# A nanobody against a DUF3060 protein

The surface that this nanobody covers is made of β-strands and neighbouring glycine-rich loops, with small nonpolar patches among charged side chains. It belongs to a DUF3060 domain-containing protein from Acidovorax. Nothing here is measured: all structures and binding effects are computational predictions.

Target sequence: MFISLLSACGGSSDEGHVVTVDGISMDKTINKTGRYDLEVTGARNDVTVSAGNTVGRIIVAGVNNRIFVLETATVERIELDGSGNTVYVPKGHKPPVTRHGNNNDVIER

Starting nanobody: EVQLVESGGGLVQAGGSLRLSCVASGIDVSLRILAWYRQPPGNERDWVATIHRDLTLYADSVKGRFTVSRDNAKNTLYLQMNSLEPEDTATYYCWDVRRKIWGQGTLVTVSS

Predicted complex (target, then binder):
């Protein structure tokens, strides 16, 4: 399954790149320059944000997804919905977290 | 302006069925990440189901009994609830995940 960018047509603004992962059991690594948002809406996906990447908002709205934010990557905000989703962030990186749903967690490592 | 209006709640006997509706305005339900949540009396809101495009996801406690669907022509999200149990008693809310917008809720009471 492809990861599709909702604004692949470029839109009228360059500020709002959104990377979407909405599959089942996908293993996706994202490596982009510039600031982007990440939305994960499927189930059992493993999504990796490469080192040095700059992410604005991470939205997870699915089931049992794991998001790995690698060393030196940054995230400005994490929003969790659904159930059993985990976002791993580098030690010392403590972005604001909003939680809805059940058994959703952000872990420093 | 986005609004979500839930309806269809009521009193039902255990084992019964209800269908809840969430009528949306200001958004196109076929394009959104939409969810049903429920809040049992005196408790926090629990996630029930999510729909995005053709993907539907359910909490384990309702899987096999509840079905989420939508009618794009009516811009409406549905929750079909079958085999209702007393623990399904709650106020049910429609939720737009990206916009962070709740409806006003509709009360479902399941009597034993």

Numbering is sequential along each chain, not by an antibody scheme. Each trial changes the nanobody and is compared with the parent, the best design so far.

## CDR2 and the glycine-rich loops

Trial 1 makes p.Leu57Val in CDR2, where the leucine rests on target Gly42, Gly62 and Val63. Predicted affinity is lower. The variant cannot be placed reliably on the target, so its contacts are unknown. A shorter side chain may lose some reach in this parent.

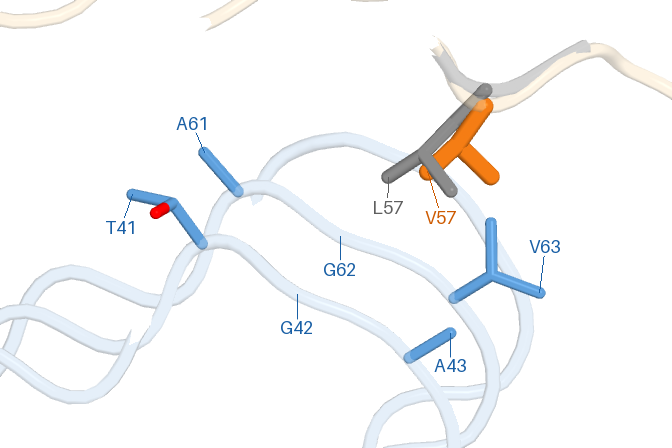
The p.Leu57Val variant is overlaid on the parent's pose near target Gly42, Gly62 and Val63, with the old side chain gray, the new one orange and target residues blue. Each close-up shows one of several predicted models, with close polar atoms joined by dashes; the discussion ignores those that don't recur across predictions.

Trial 2 combines p.Thr50Trp, p.Arg53Leu and p.Leu57Thr. In the parent, Thr50 grazes target Ala61, Arg53 forms a salt bridge with target Asp22, and Leu57 covers the loops. Together they are predicted to weaken binding greatly, and no dependable pose emerges. Added bulk, the missing charge or reduced nonpolar surface could each be responsible.

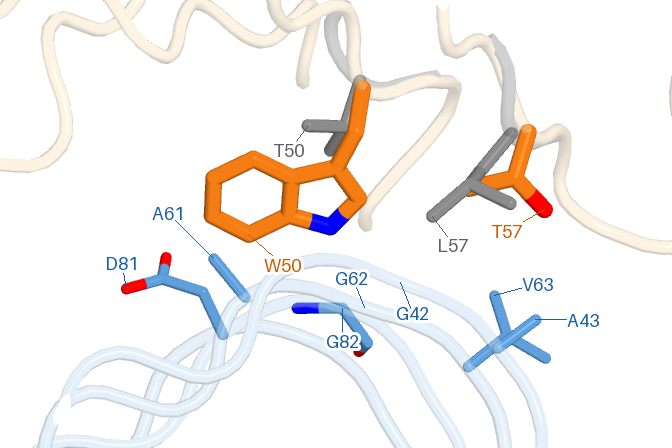
The p.Leu57Thr and p.Thr50Trp changes are overlaid on the parent's pose near target Gly42, Ala61, Val63 and Asp81.

Trial 3 tests p.Leu57Glu, again replacing the leucine over target Gly42, Gly62 and Val63. Predicted affinity is much lower, and the binding mode is uncertain. This patch has no positive side chain, so a carboxylate would probably shed water without gaining a partner.

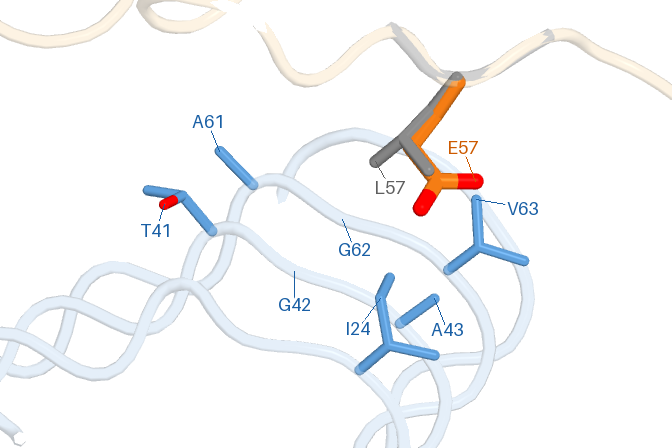
The p.Leu57Glu variant is overlaid on the parent's pose beside target Gly42, Gly62 and Val63.

## The strands around target Ala61

Trial 4 turns to CDR3 with p.Val97Leu. The valine lies against target Ala61 and Asp81. The change is predicted to weaken binding sharply and leaves no trustworthy pose. Leucine branches one carbon farther from the backbone than valine, a shape that may fit this spot poorly.

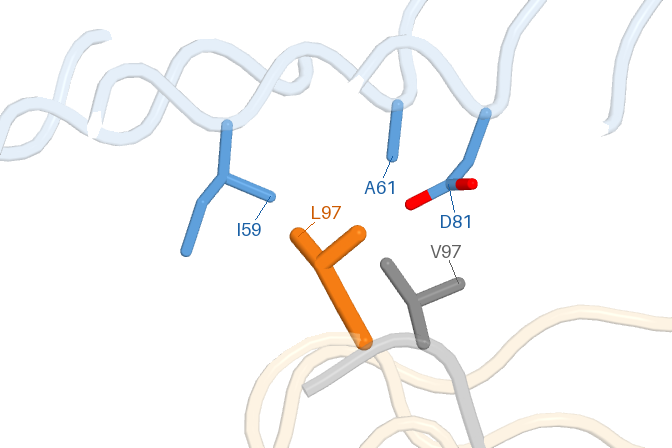
Position 97 is shown with p.Val97Leu near target Ile59, Ala61 and Asp81.

In trial 5, p.Ile33Leu replaces a CDR1 residue that touches target Thr41. Predicted affinity is about the same, and the parent stays. The leucine meets target Ala61 instead, while binder Tyr37 loses its hydrogen bond to the target Gly101 backbone and binder His52 loses its bond to target Thr41. Either isomer seems able to find nonpolar contact here.

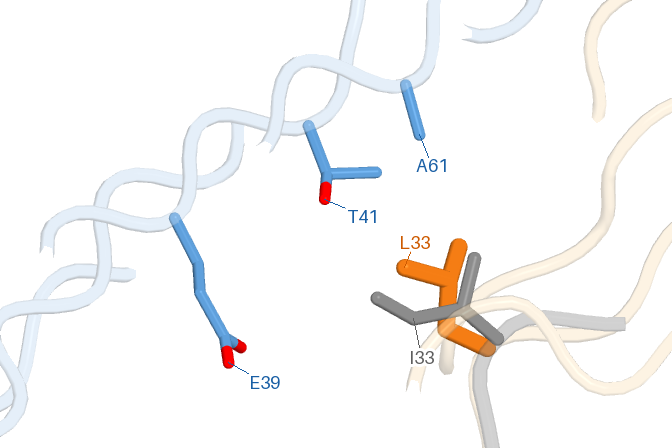
The p.Ile33Leu change is drawn with target Glu39, Thr41 and Ala61.

## The charged edge under CDR3

Trial 6 pairs p.Asp54Arg with p.Arg98Gln. Binder Asp54 has no lasting target contact, while Arg98 bridges to target Glu39 but sits near the positive target Arg57. Predicted affinity is much higher, and this design becomes the parent.

Binder Gln98 packs against and hydrogen-bonds to target Glu39, and makes a backbone hydrogen bond with target Arg57. Binder Ile33 gains contact with target Glu39, and binder Trp47 loses a backbone bond to target Asn102. The new Arg54 has no steady partner. Relief of repulsion at position 98 may help, as may a more positive binder facing a largely acidic site, but the two changes cannot be separated.

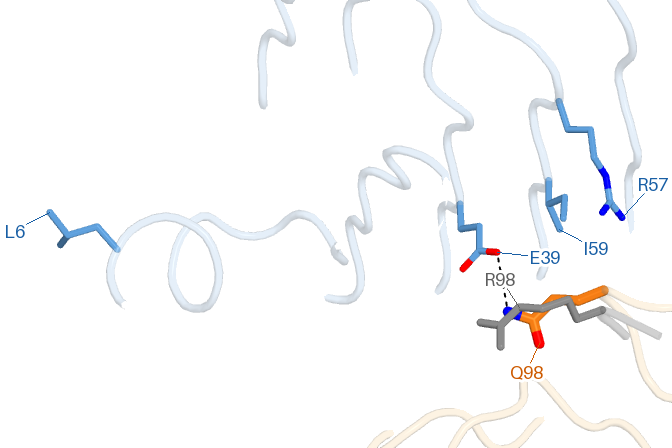
The p.Arg98Gln change appears beside target Glu39, Arg57 and Ile59.

Trial 7 reverses a charge with p.Lys100Glu, where the lysine packs against target Glu79 and forms a salt bridge with it. This is predicted to weaken binding greatly. The glutamate bridges to target Arg57 and Arg77, yet also lies against the like-charged Glu79. Elsewhere, binder Tyr37 and Asp46 gain hydrogen bonds, while Leu55 and Gln98 lose packing. Turning attraction to target Glu79 into repulsion probably outweighs the new pairs.

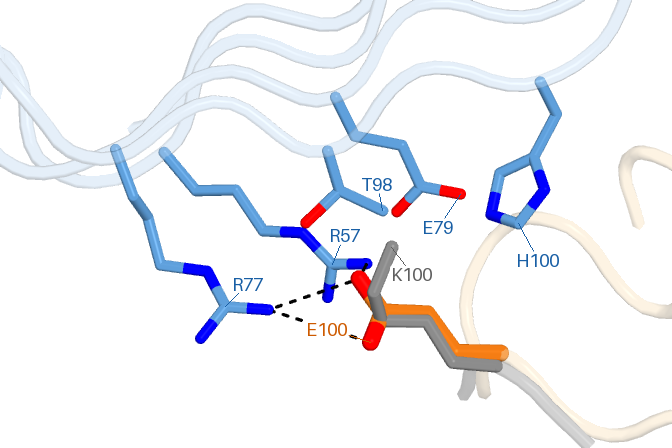
The p.Lys100Glu change is shown among target Arg57, Arg77 and Glu79.

## The loops and target Thr41

Trial 8 applies p.Leu57Val to the current parent, whose leucine still covers target Gly42, Gly62 and Val63. Here predicted affinity is higher, and the valine is carried forward. It keeps the same partners, while binder Leu55 trades target Thr41 for Ile24 and binder Tyr37 adds packing on target Asp81.

The contacts do not explain the contrast with trial 1. The changes at positions 54 and 98 may steady the complex enough for a smaller residue to settle in. A substitution's effect can depend on the rest of the binder.

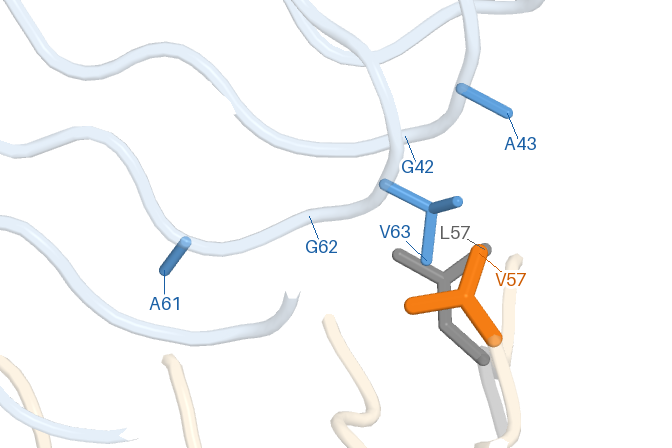
Position 57 is shown with p.Leu57Val against target Gly42, Gly62 and Val63.

Trial 9 brings together p.Ile33Thr, p.His52Ser and p.Val57Arg. Binder Ile33 touches target Glu39 and Thr41, His52 packs on and hydrogen-bonds to that same threonine, and Val57 covers the loops. Predicted affinity is far lower, with no reliable pose. Shrinking both partners of target Thr41 and placing a charge on the nonpolar patch are plausible causes.

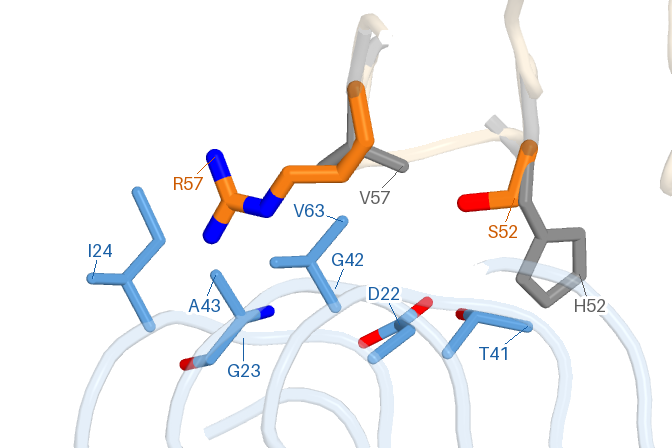
The p.Val57Arg and p.His52Ser changes are overlaid on the parent's pose near target Asp22, Thr41, Gly42 and Val63.

Trial 10 introduces p.Ile33Arg, p.Arg53Lys and p.Val97Thr. The old residues contact target Glu39 and Thr41, Asp22, and Asp81, respectively. The combination is predicted to weaken binding. Binder Arg33 bridges to target Glu39 and hydrogen-bonds to Thr41, but binder His52 loses its hold on that threonine. Binder Lys53 only brushes target Asp22, and Thr97 still meets target Asp81. Amid smaller framework shifts, the arginine may simply displace a useful contact, though no change is isolated.

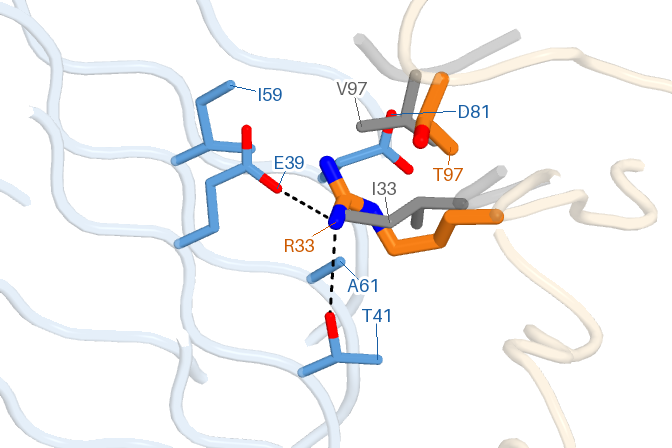
The p.Ile33Arg and p.Val97Thr changes are drawn with target Glu39, Thr41, Ala61 and Asp81.

## The acidic residues and the periphery

Trial 11 combines p.His52Arg, p.Arg54Ser and p.Gln98Arg. Binder His52 engages target Thr41, Arg54 has no regular partner, and Gln98 hydrogen-bonds to target Glu39 and Arg57. Predicted affinity is essentially unchanged, so the parent is retained.

Binder Arg52 packs on target Thr20 and Thr41 and bridges to Glu39, while Ser54 stays free. Binder Arg98 bridges to target Asp37 and Glu39, touches Ile59 and keeps its backbone bond to Arg57, whose charge is close again. The gains may be offset by that repulsion and by lost hydrogen bonds from binder positions 37 and 52.

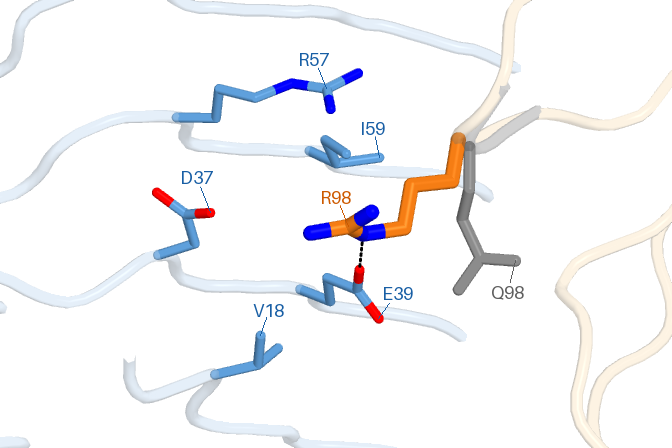
The p.Gln98Arg change is shown near target Asp37, Glu39, Arg57 and Ile59.

Trial 12 tests p.Lys100Glu in this parent, where the lysine pairs with target Glu79 but also lies near target Arg57. Once again, predicted affinity is much lower. The glutamate bridges to target Arg57 and Arg77 while crowding Glu79. The same result in two parents suggests that Glu79 is the partner that matters most.

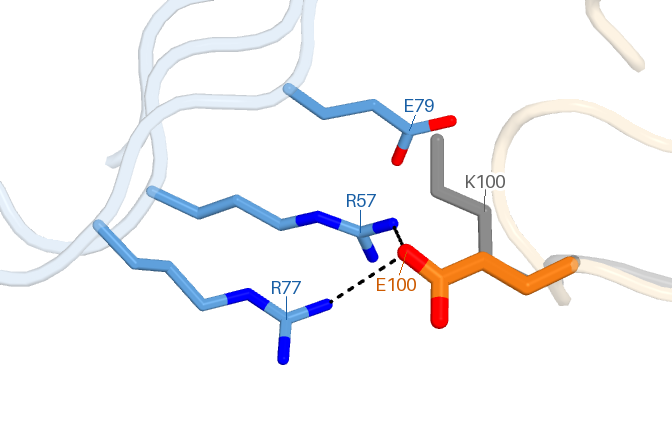
Target Arg57, Arg77 and Glu79 surround the p.Lys100Glu change.

Trial 13 makes p.Leu31Thr at a CDR1 position with no persistent target contact. Predicted affinity barely moves, and the change is not kept. The threonine also stays clear of the target, which probably explains the indifference.

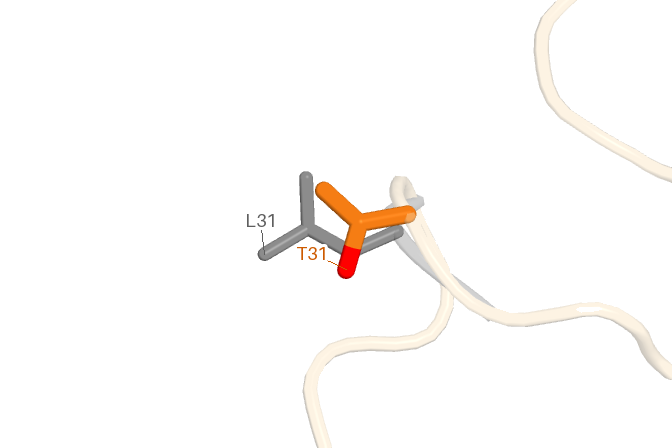
The p.Leu31Thr change is shown with no target residue close enough to draw.

In trial 14, p.Arg53Gly removes the side chain that pairs with target Asp22. It is predicted to weaken binding substantially. Glycine makes no steady contact, and binder Tyr37 loses its packing on target Asp81. This single change suggests that the salt bridge matters, although glycine may also loosen CDR2.

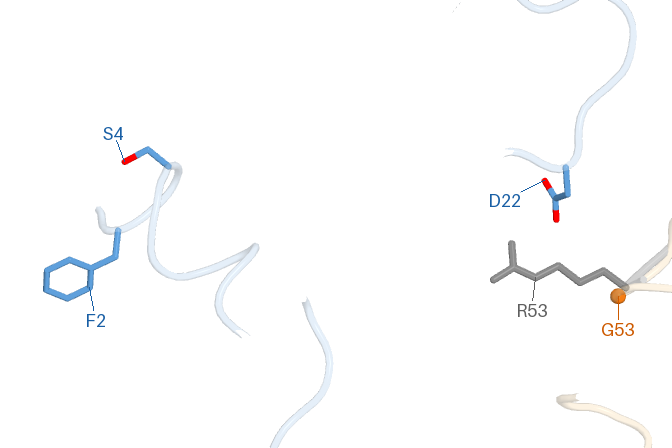
The p.Arg53Gly change is drawn with target Phe2, Ser4 and Asp22.

Trial 15 joins p.Arg53Trp and p.Gln98Asp, replacing the partner of target Asp22 and the residue bonded to target Glu39 and Arg57. Predicted affinity is far lower, and the complex has no well-defined pose. Tryptophan cannot form the salt bridge and aspartate may repel target Glu39; either could account for the loss.

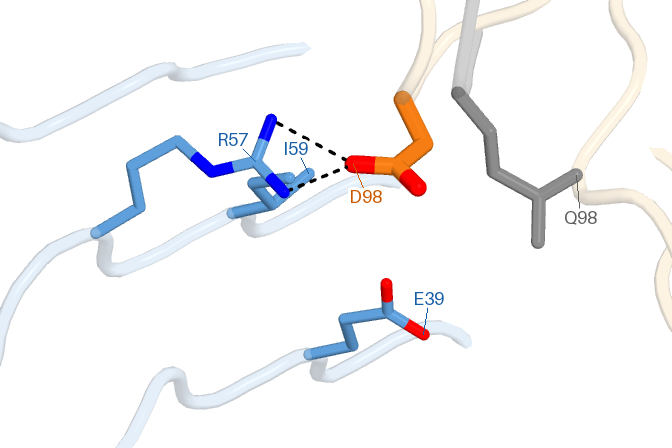
The p.Gln98Asp change appears near target Glu39, Arg57 and Ile59.

Trial 16 combines p.Arg32Ala, p.Arg53Lys and p.Gln98Arg. Binder Arg32 has no stable target contact, Arg53 pairs with target Asp22, and Gln98 bonds to target Glu39 and Arg57. The set is predicted to strengthen binding and becomes the parent.

Binder Lys53 packs on and bridges to target Asp22, unlike in trial 10. Binder Arg98 does likewise with target Glu39, keeping its backbone bond to target Arg57 without a close approach of the charges. Binder Ala32 makes no contact, Val97 regains target Ala61, and Ile33 leaves target Glu39. Well-seated salt bridges may explain the gain, but the credit belongs to the set. Arginine at position 98 is evidently acceptable in suitable surroundings.

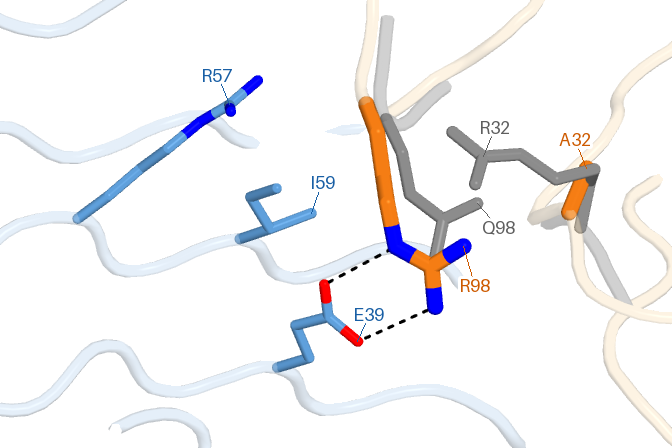
The p.Gln98Arg and p.Arg32Ala changes are shown with target Glu39, Arg57 and Ile59.

## CDR3 around target Asp81

Trial 17 makes p.Val57Thr, p.Trp95Ile and p.Arg98Glu. Binder Val57 covers the loops, Trp95 hydrogen-bonds to target Asp81 and leans on His100, and Arg98 pairs with target Glu39. Predicted affinity is much lower, with no credible pose. Each change is suspect: a hydroxyl meets a nonpolar patch, a hydrogen-bond donor disappears, and an acid faces an acid.

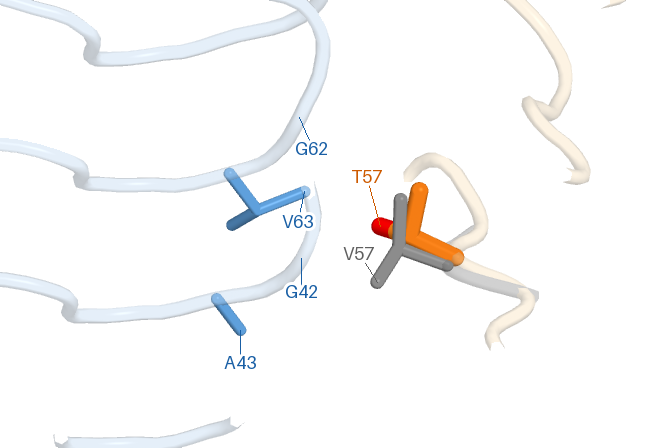
The p.Val57Thr change is overlaid on the parent's pose near target Gly42, Gly62 and Val63.

Trial 18 combines p.Val97Lys, p.Arg98Lys and p.Lys100Arg. Binder Val97 sits on target Ala61 and Asp81, while Arg98 and Lys100 pair with target Glu39 and Glu79. These changes are predicted to weaken binding severely, and the pose is unresolved. Two preserve charge, so the long lysine in valine's place is a likely, though unproven, cause.

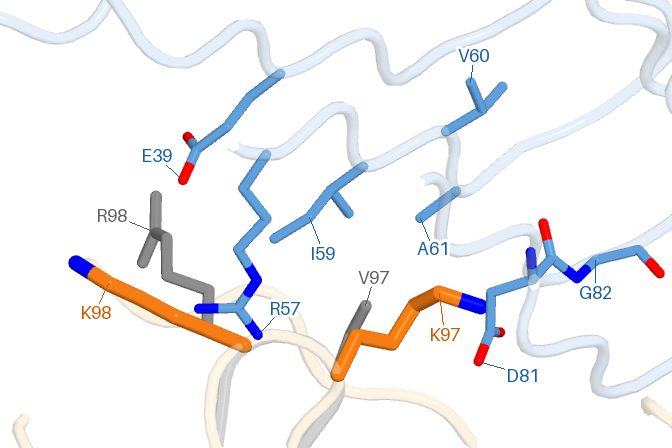
The p.Val97Lys and p.Arg98Lys changes are overlaid on the parent's pose near target Glu39, Arg57, Ala61 and Asp81.

Trial 19 tests p.Val97Ile at the valine touching target Ala61 and Asp81. Predicted affinity is about the same, and the parent stands. Isoleucine keeps both contacts, and binder Lys100 no longer lies close to target Arg57. Isoleucine shares valine's β-branch, which may be why it is tolerated where leucine, in an earlier parent, is not.

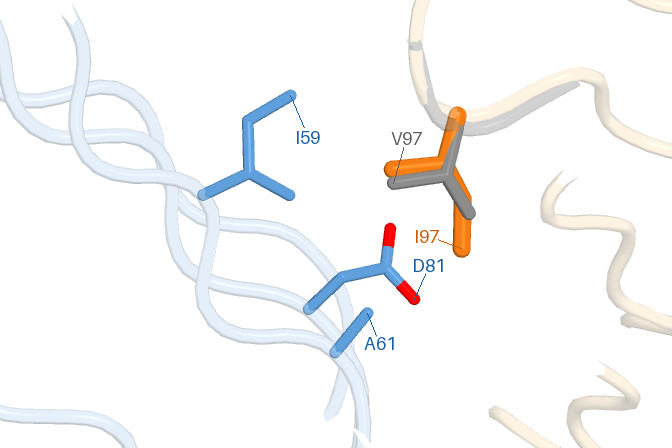
The p.Val97Ile change is drawn beside target Ile59, Ala61 and Asp81.

## The whole interface

The best design comes from trial 16. It carries p.Arg32Ala, p.Arg53Lys, p.Asp54Arg and p.Leu57Val, with position 98 back to arginine. Its modelled interface is confident, and its predicted affinity is much higher than that of the starting nanobody.

Final nanobody: EVQLVESGGGLVQAGGSLRLSCVASGIDVSLAILAWYRQPPGNERDWVATIHKRLTVYADSVKGRFTVSRDNAKNTLYLQMNSLEPEDTATYYCWDVRRKIWGQGTLVTVSS

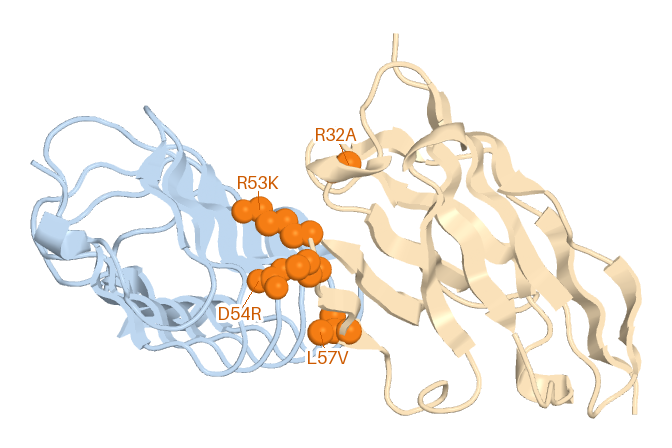
The final complex shows the target in pale blue, the binder in pale orange and side chains that differ from the start as orange spheres.

The predictions favor a binder that matches the target's acids with positive or hydrogen-bonding side chains: lysine or arginine at binder position 53 for target Asp22, lysine at 100 for target Glu79, and arginine or glutamine at 98 for target Glu39. Between these, they favor compact nonpolar residues: valine or, depending on the parent, leucine at 57 over the glycine-rich loops, valine or isoleucine at 97, and isoleucine or leucine at 33.

Binder Tyr37 and Trp95 hydrogen-bond to target Asp81, His52 holds target Thr41, and Trp47 and Leu55 cover the loops. None is changed alone, so their importance is inferred from contacts.

The predictions disfavor glutamate at binder positions 57 and 100, leucine at 97 and glycine at 53. Acids at 98 also look unpromising, though they appear only in combinations. On this surface, an added salt bridge is no guarantee of higher predicted affinity, especially when it brings like charges together or displaces an existing contact.